# Tuning an antibody against a Burkholderiaceae surface antigen domain

The target is a surface antigen domain-containing protein from Burkholderiaceae, possibly just one domain of it: MHIRSSSYGRLGRLGRRQLQLAVCSVFLSYAAGSYAANLGFLMNTPISYMKQRDLQQLNRAARMALDSKQDGEALDWNNDGTGNSVHVEGTITPLNTRKDGDRSCRTLAIVAKAKGQTQTWAPTACKDDAPDSKWQLLKQ

The starting binder is an antibody Fv: VH: EVQLVESGGVLVKPGGSLKLSCAASGFDFDDHFMSWVRQTPEKRLEWVATIGNFLSNLYYTDDVKGRFTVSRDNARNNLFLQMSHLRSEDTGIYYCSRTPDDGDFDFWGRGTTLTVSS VL: DIQMTQSPTSLSVSVGETVTITCRISENINNYLAWYQQKEGKSPQLLVYAASNLADGVPSRFSGSGSGTQYSLKINSLQSEDFGNYYCQHNNNYPLTFGGGTKVEIK

The predicted pose of the binder on its target:
Amino acid sequence: MHIRSSSYGRLGRLGRRQLQLAVCSVFLSYAAGSYAANLGFLMNTPISYMKQRDLQQLNRAARMALDSKQDGEALDWNNDGTGNSVHVEGTITPLNTRKDGDRSCRTLAIVAKAKGQTQTWAPTACKDDAPDSKWQLLKQ
Amino acid sequence: EVQLVESGGVLVKPGGSLKLSCAASGFDFDDHFMSWVRQTPEKRLEWVATIGNFLSNLYYTDDVKGRFTVSRDNARNNLFLQMSHLRSEDTGIYYCSRTPDDGDFDFWGRGTTLTVSS
Amino acid sequence: DIQMTQSPTSLSVSVGETVTITCRISENINNYLAWYQQKEGKSPQLLVYAASNLADGVPSRFSGSGSGTQYSLKINSLQSEDFGNYYCQHNNNYPLTFGGGTKVEIK
């Protein structure tokens, strides 16, 4: 199972000023573009400390939760074994399983913790009803 | 065998927009991170963007934030780079690259050339 | 951003000589360093990953070494096909950055 991640962050007092300045100059077009913004990787969030091996481990855990956990049932995950000196851990909880046309969709509540900070986000993934179809992230 | 084929590079005026494409084959595309790397006329290599294979793992070099958007279509094994507000310093050869777990670039396409000039 | 300084910028050498290229890094990158070779008119190709591991198909005359903030690529008994540009790159954290390159050319 591959690890995937989205990043959002909560910043301390000083980081909030930097984020607000960056958002005013850089992210105005993103608000209009309706992306799930990946603002956190610029702001010392748990995701910003993750290297590619960590992110693959998170993505693997996310797919495992989608395949094997009931709504409200958390899967614990961490970055043990990736070689990163920054420890990252958290949970992935599927929510709101539903049909959307010919596909099933689930929301994932993802929590990541590192260096005393917590980051939470909730992407939606969908899978066609066909056997062997793969989960794909629904673009917001 | 792994193949990566970039396309879409042309001459564009400053301020213009362009979308580059990369067709991938010979590996499980949706299990890999993918990247764009450019080479300047001075032969310097610059990482541009990386996109993860599932969750919204989007990373950009500072120079392109707000102007470039990397995206992928896993059903068709395509990687894209949407560029806007192009500048002369964006001129170069743009390579599509597979990015394994270690964050190095283990396979590179042949590149597509973008020239931003009046 | 992590700064990467390659030296030398260029080398003029003969076939059979031993070449060493050095990459100095502004902070510890914990062996998350790769080396690439680019021959004239071609795309870069991975030579070394994780500081010292040869990529598949790379001849054993190439070797990577180093740790912390200083790394080296060594080419023993250089062959005619080894002329070209060489780049180091770190992948310790984003943003990813490359060294400025080293041109290895025939004397």

The site centers on a helical stretch of the target from Gln52 to Leu66. Around it lie Leu108 and Ile110 in strands, and loop residues including Lys51, Thr82 and Lys134 through Leu137.

Antibody residues carry H: for the heavy chain or L: for the light, numbered sequentially along each chain. Residues without a prefix belong to the target. Every structure here is predicted, and every verdict on binding is computed from those structures rather than measured. Each mutant is built on, and compared with, the best design so far, initially the starting antibody.

## 1. H:Phe33Thr

Predicted affinity falls with H:Phe33Thr. The original CDR-H1 phenylalanine lies against Gln52, Leu55 and Gln56 on the target helix. Threonine is much smaller and partly polar, so it probably cannot cover that surface, though the mutant's position on the target is too uncertain to show this.

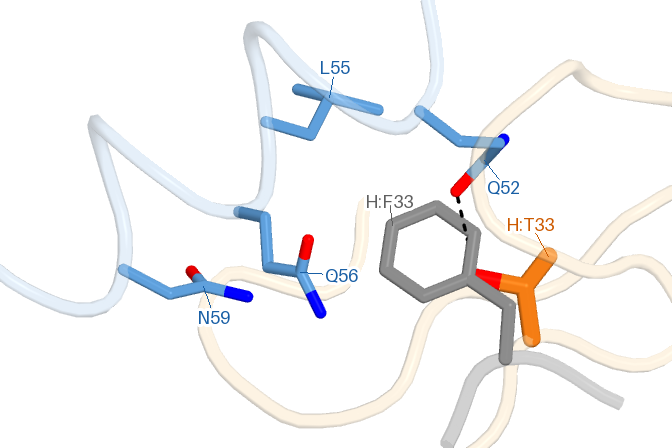
H:Phe33Thr beside target Gln52, Leu55 and Gln56, with the old side chain gray, the new one orange and target residues blue. These views use one predicted model apiece and draw its polar contacts as dashes; only those that persist from model to model count as bonds in the text.

## 2. H:Leu55Tyr

H:Leu55Tyr weakens predicted binding. This CDR-H2 leucine nestles among Leu58, Asn59, Ala62 and Ile110, a mostly nonpolar patch where helix meets strand. No reliable arrangement emerges for the tyrosine, but its long ring and polar tip may be an awkward fit there.

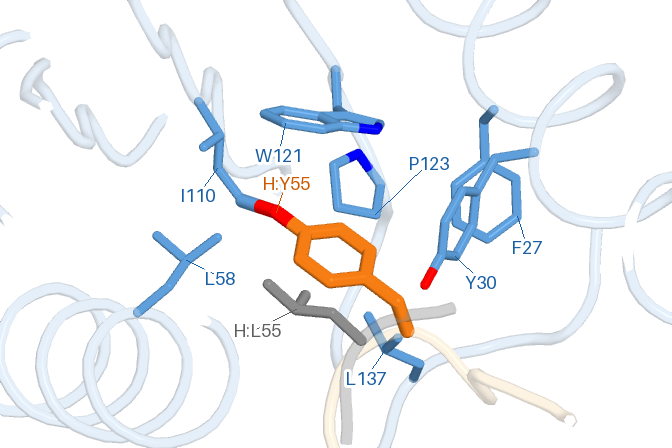
H:Leu55Tyr with target Leu58, Ile110, Trp121 and Pro123.

## 3. H:Asp30Ala

With H:Asp30Ala, predicted affinity drops. The CDR-H1 aspartate rests against Lys134 and forms a salt bridge with it. Alanine has no charge to offer the lysine, which is a likely explanation, although the model cannot place this mutant with confidence.

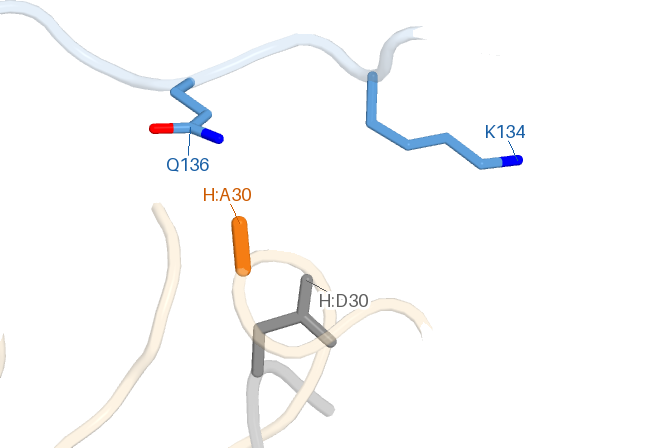
H:Asp30Ala near target Lys134 and Gln136.

## 4. H:Phe33Tyr

Predicted binding is weaker for H:Phe33Tyr. Tyrosine keeps the ring that covers Gln52, Leu55 and Gln56 and adds only a hydroxyl, yet the modelled complex becomes uncertain. Perhaps there is no room for that group, or no hydrogen-bond partner to make up for burying it.

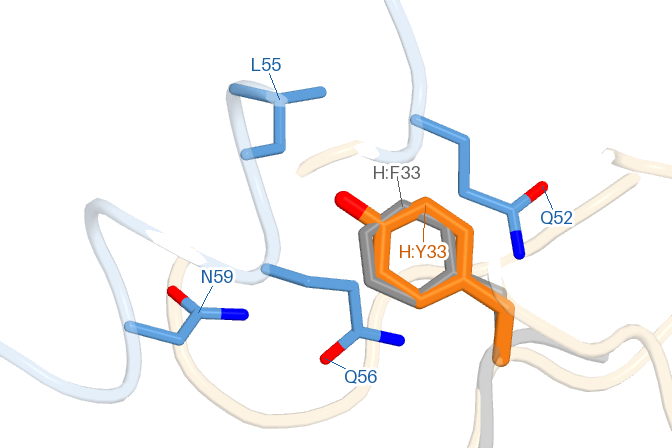
H:Phe33Tyr alongside target Gln52, Leu55, Gln56 and Asn59.

## 5. H:Phe33Leu

H:Phe33Leu lowers predicted affinity. Leucine preserves the greasy character but gives up the flat face presented to Gln52, Leu55 and Gln56, and its own contacts cannot be trusted. Taken with threonine and tyrosine, this suggests that the helix prefers phenylalanine's particular shape.

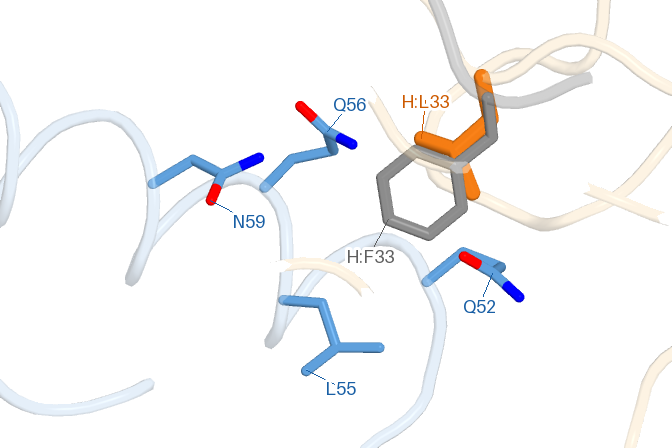
H:Phe33Leu next to target Gln52, Leu55, Gln56 and Asn59.

## 6. H:Leu55Met

Predicted binding weakens with H:Leu55Met. Methionine is nonpolar too, but longer and more flexible, and the mutant settles into no dependable pose. Since tyrosine also loses ground here, the patch around Leu58, Ala62 and Ile110 seems to favor a compact, branched side chain.

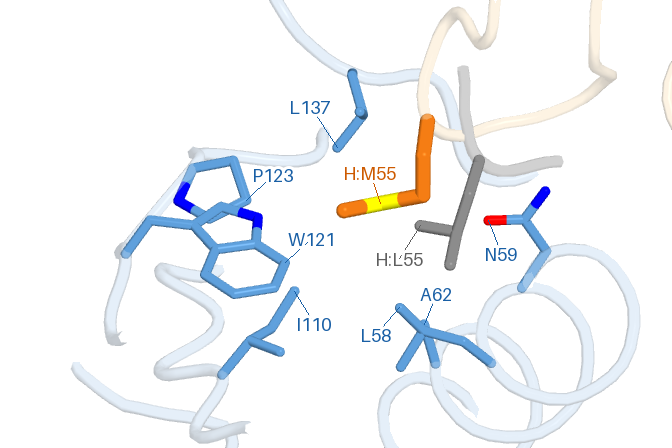
H:Leu55Met with target Leu58, Asn59, Ala62 and Ile110.

## 7. H:Asp102Pro

H:Asp102Pro brings predicted affinity down. The aspartate in CDR-H3 forms a salt bridge with Arg53. Proline removes that pairing, offers little surface in exchange and restricts the loop's backbone. With the mutant's placement in doubt, these possible causes cannot be separated.

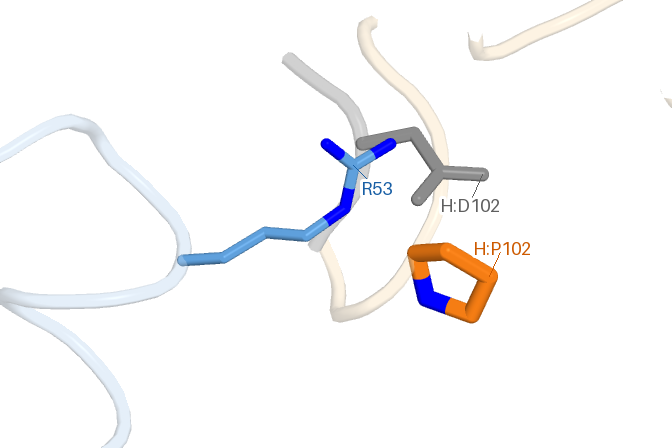
H:Asp102Pro near target Arg53.

## 8. H:Asn53Glu

Predicted binding is about the same after H:Asn53Glu. The CDR-H2 asparagine hydrogen-bonds to Gln56 and Asn59, while glutamate bonds only to Asn59 and also leans against it. The antibody shifts on the target, losing the packing of H:Thr99 on Gln52 and of L:Tyr32 on Lys51. The position appears tolerant, but the starting antibody remains the best design so far.

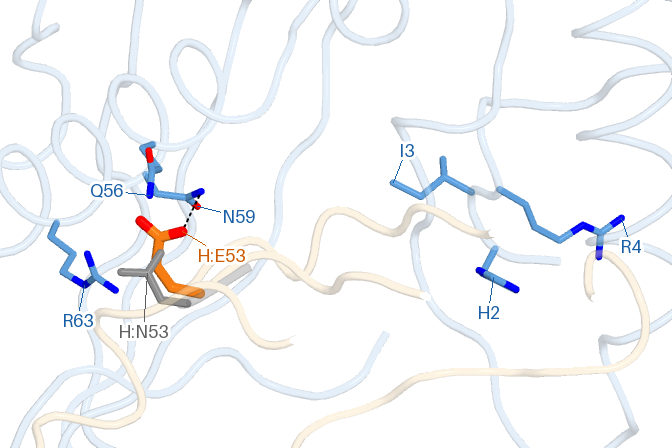
H:Asn53Glu with target Gln56, Asn59 and Arg63.

## 9. H:Asp102Trp

Predicted affinity rises with H:Asp102Trp. The salt bridge to Arg53 gives way to packing against that same arginine. A broad indole ring can lie along an arginine's chain and attract its positive charge, which may be worth more than an exposed ion pair. It also suggests that lost charge alone does not explain the proline result.

Elsewhere, H:Asn53 loses its hydrogen bond to Gln56, and H:Thr99 stops packing against Gln52. This mutant becomes the best design so far, and the tryptophan is carried forward.

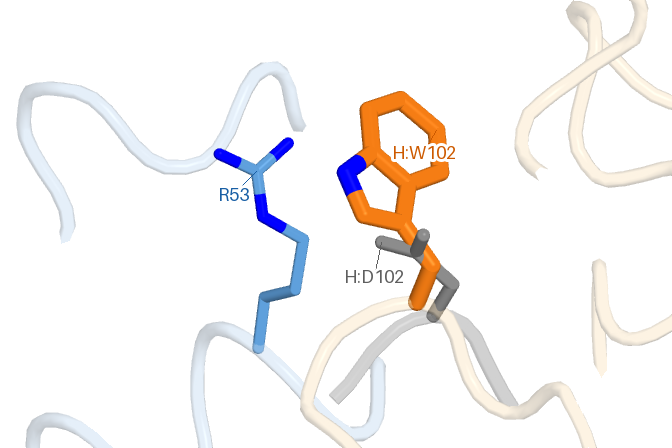
H:Asp102Trp beside target Arg53.

## 10. H:Phe54Gln

H:Phe54Gln makes predicted binding far weaker. This CDR-H2 phenylalanine reaches between the helix and a neighboring loop, touching Asn59, Ala62, Arg63 and Leu66 as well as Ala125, Trp135, Gln136 and Leu137. The mutant yields no credible complex. Much of that pocket is nonpolar, so a polar amide is probably a poor occupant.

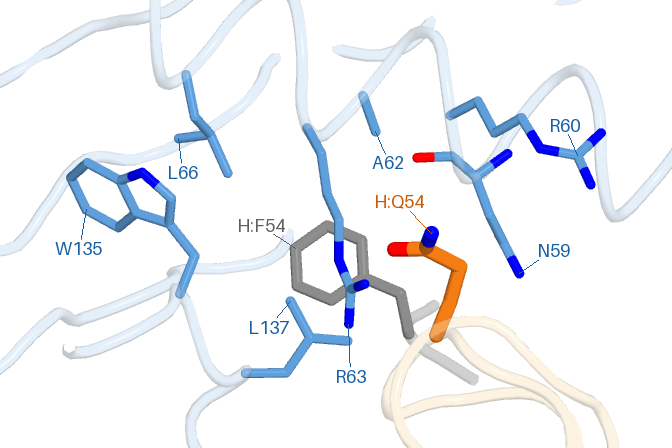
H:Phe54Gln laid onto the earlier design's pose, with target Ala62, Arg63, Leu66, Trp135 and Leu137.

## 11. H:Asp31Tyr

Predicted affinity falls sharply with H:Asp31Tyr. In the best design so far, this CDR-H1 aspartate only grazes Gln56 and Arg60, whereas tyrosine packs against Lys134. Those contacts do not explain so large a drop. One possibility is that negative charge matters near Arg60 and Arg63, the latter being its salt-bridge partner in the starting antibody.

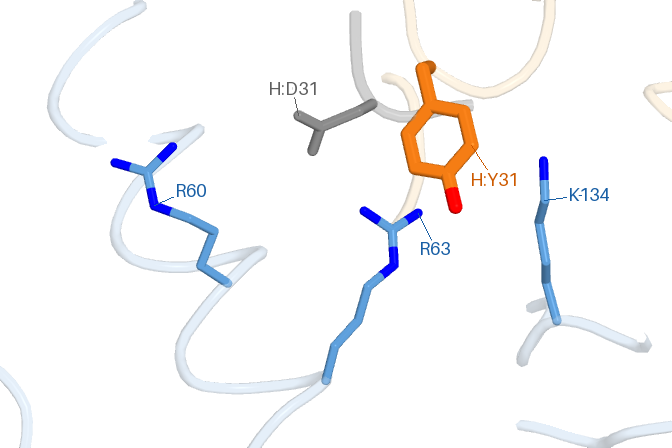
H:Asp31Tyr among target Arg60, Arg63 and Lys134.

## 12. L:Tyr94Val

For L:Tyr94Val, predicted binding is much weaker. The CDR-L3 tyrosine merely brushes Gln52, and the valine mutant cannot be positioned reliably. So slight a contact hardly accounts for the loss. The ring may help support the surrounding antibody loops, but that is conjecture.

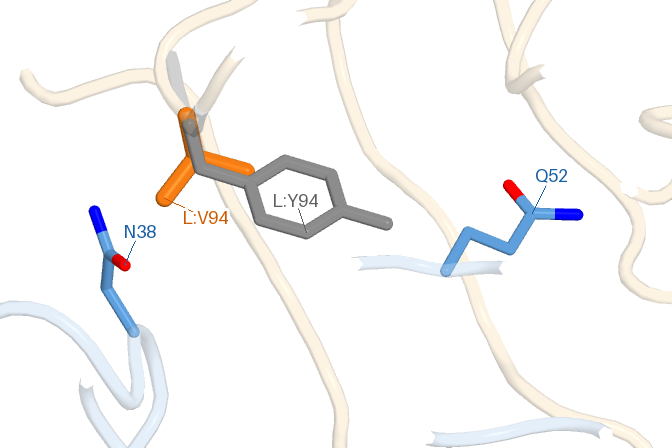
L:Tyr94Val laid onto the earlier design's pose, near target Asn38 and Gln52.

## 13. H:Asp28Ser

H:Asp28Ser leaves predicted affinity essentially unchanged. The CDR-H1 aspartate forms a salt bridge with Lys134, which serine scarcely reaches. Meanwhile H:Asp31 gains a salt bridge with Arg63, possibly offsetting the loss. Unlike the charge at H:Asp30, this one seems dispensable. The change is not kept.

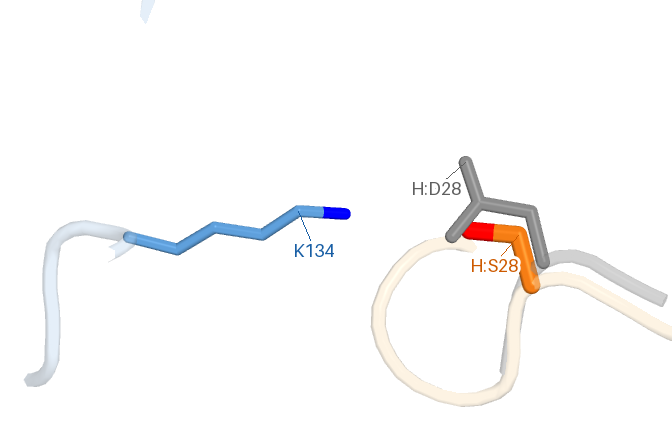
H:Asp28Ser near target Lys134.

## 14. H:Asn53Pro

Predicted binding is stronger with H:Asn53Pro. Going in, the asparagine has a hydrogen bond to Asn59 and a backbone hydrogen bond with Arg63. Proline trades these for packing against Asn59. Backbone hydrogen bonds appear between H:Phe54 and Asn59 and between H:Asp31 and Gln56, while H:Phe54 stops packing on Asn59 and H:Leu55 on Leu137.

Proline may hold CDR-H2 in a shape that suits the helix. As the glutamate mutant also suggests, asparagine's particular hydrogen bonds are not essential. The proline joins H:Trp102 in the best design so far.

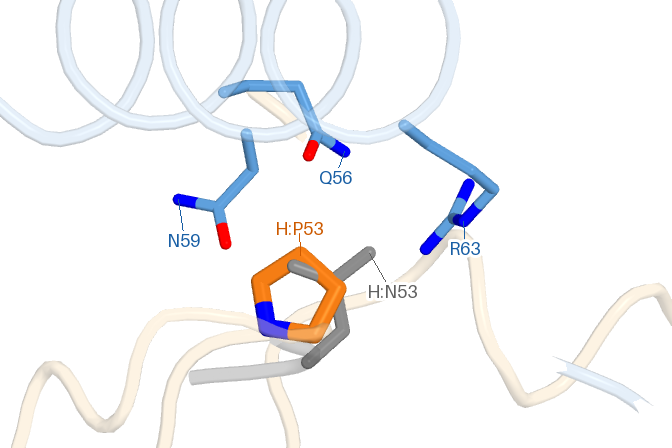
H:Asn53Pro with target Gln56, Asn59 and Arg63.

## 15. H:Phe54Ile

H:Phe54Ile raises predicted affinity. Phenylalanine packs against Ala62, Leu66, Trp135, Gln136 and Leu137, whereas isoleucine touches Ala62 and Arg63 and keeps the backbone hydrogen bond to Asn59. H:Phe33 now reaches Asn59, H:Ser56 meets Leu137, and the framework residue H:Arg72 gains a backbone hydrogen bond with Gln136. Backbone bonds from H:Asp30 to Arg63, and from H:Thr99 and H:Pro100 to Gln52, disappear.

A smaller side chain may let neighboring residues settle closer to the target. Set beside glutamine, isoleucine suggests that nonpolar character matters more here than a ring, although only isoleucine is tested with H:Pro53 in place. The change is kept.

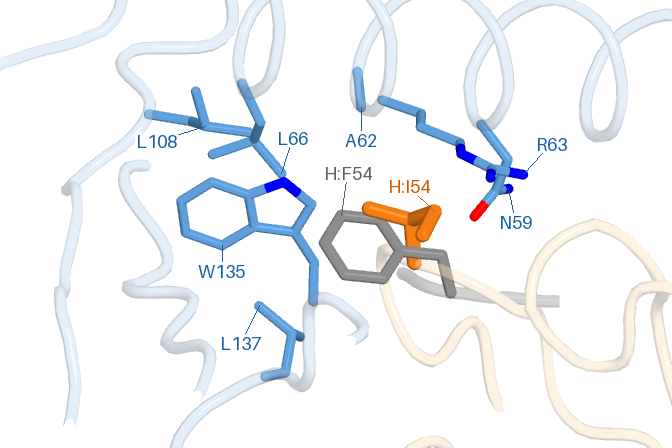
H:Phe54Ile with target Asn59, Ala62, Arg63, Leu66 and Trp135.

## The resulting design

The best design overall combines H:Asp102Trp, H:Asn53Pro and H:Phe54Ile. Its predicted binding is far stronger than the starting antibody's, and its interface is modelled with confidence.

Its sequence is: VH: EVQLVESGGVLVKPGGSLKLSCAASGFDFDDHFMSWVRQTPEKRLEWVATIGPILSNLYYTDDVKGRFTVSRDNARNNLFLQMSHLRSEDTGIYYCSRTPDWGDFDFWGRGTTLTVSS VL: DIQMTQSPTSLSVSVGETVTITCRISENINNYLAWYQQKEGKSPQLLVYAASNLADGVPSRFSGSGSGTQYSLKINSLQSEDFGNYYCQHNNNYPLTFGGGTKVEIK

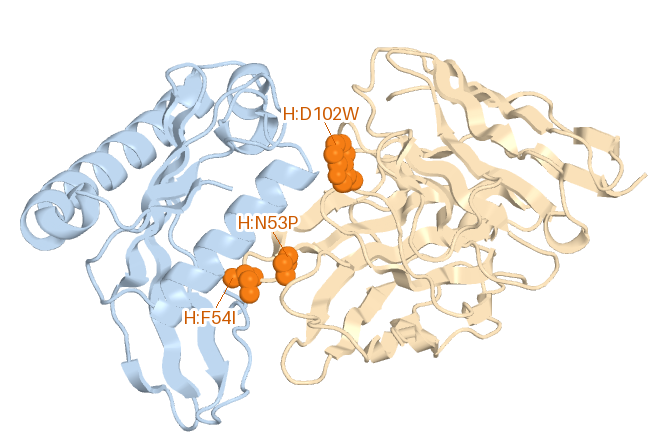
The final complex, with the target pale blue, the antibody pale orange and the side chains that differ from the start as orange spheres.

## What this target wants

The predictions favor a nonpolar core against the target helix. That means phenylalanine at H:33 over Gln52, Leu55, Gln56 and Asn59, leucine at H:55 against Leu58, Ala62 and Ile110, and a hydrophobic residue at H:54, where isoleucine does best. Proline at H:53 packs against Asn59, a hub that also hydrogen-bonds with H:Asn57 and the CDR-H2 backbone.

The target's positive charges call for two kinds of partner. Aspartates are favored at H:30 and H:31, pairing in the final model with Arg63 and Lys134, and with Arg60, respectively. Arg53 is better served by a broad aromatic ring at H:102. On the light chain, the predictions favor keeping L:Tyr94, which ends up hydrogen-bonded to Gln52.

They argue against even conservative swaps at H:33 and H:55, a polar side chain at H:54, proline at H:102, a small replacement for L:Tyr94, and removing the charge from H:30 or H:31. H:28 appears more forgiving.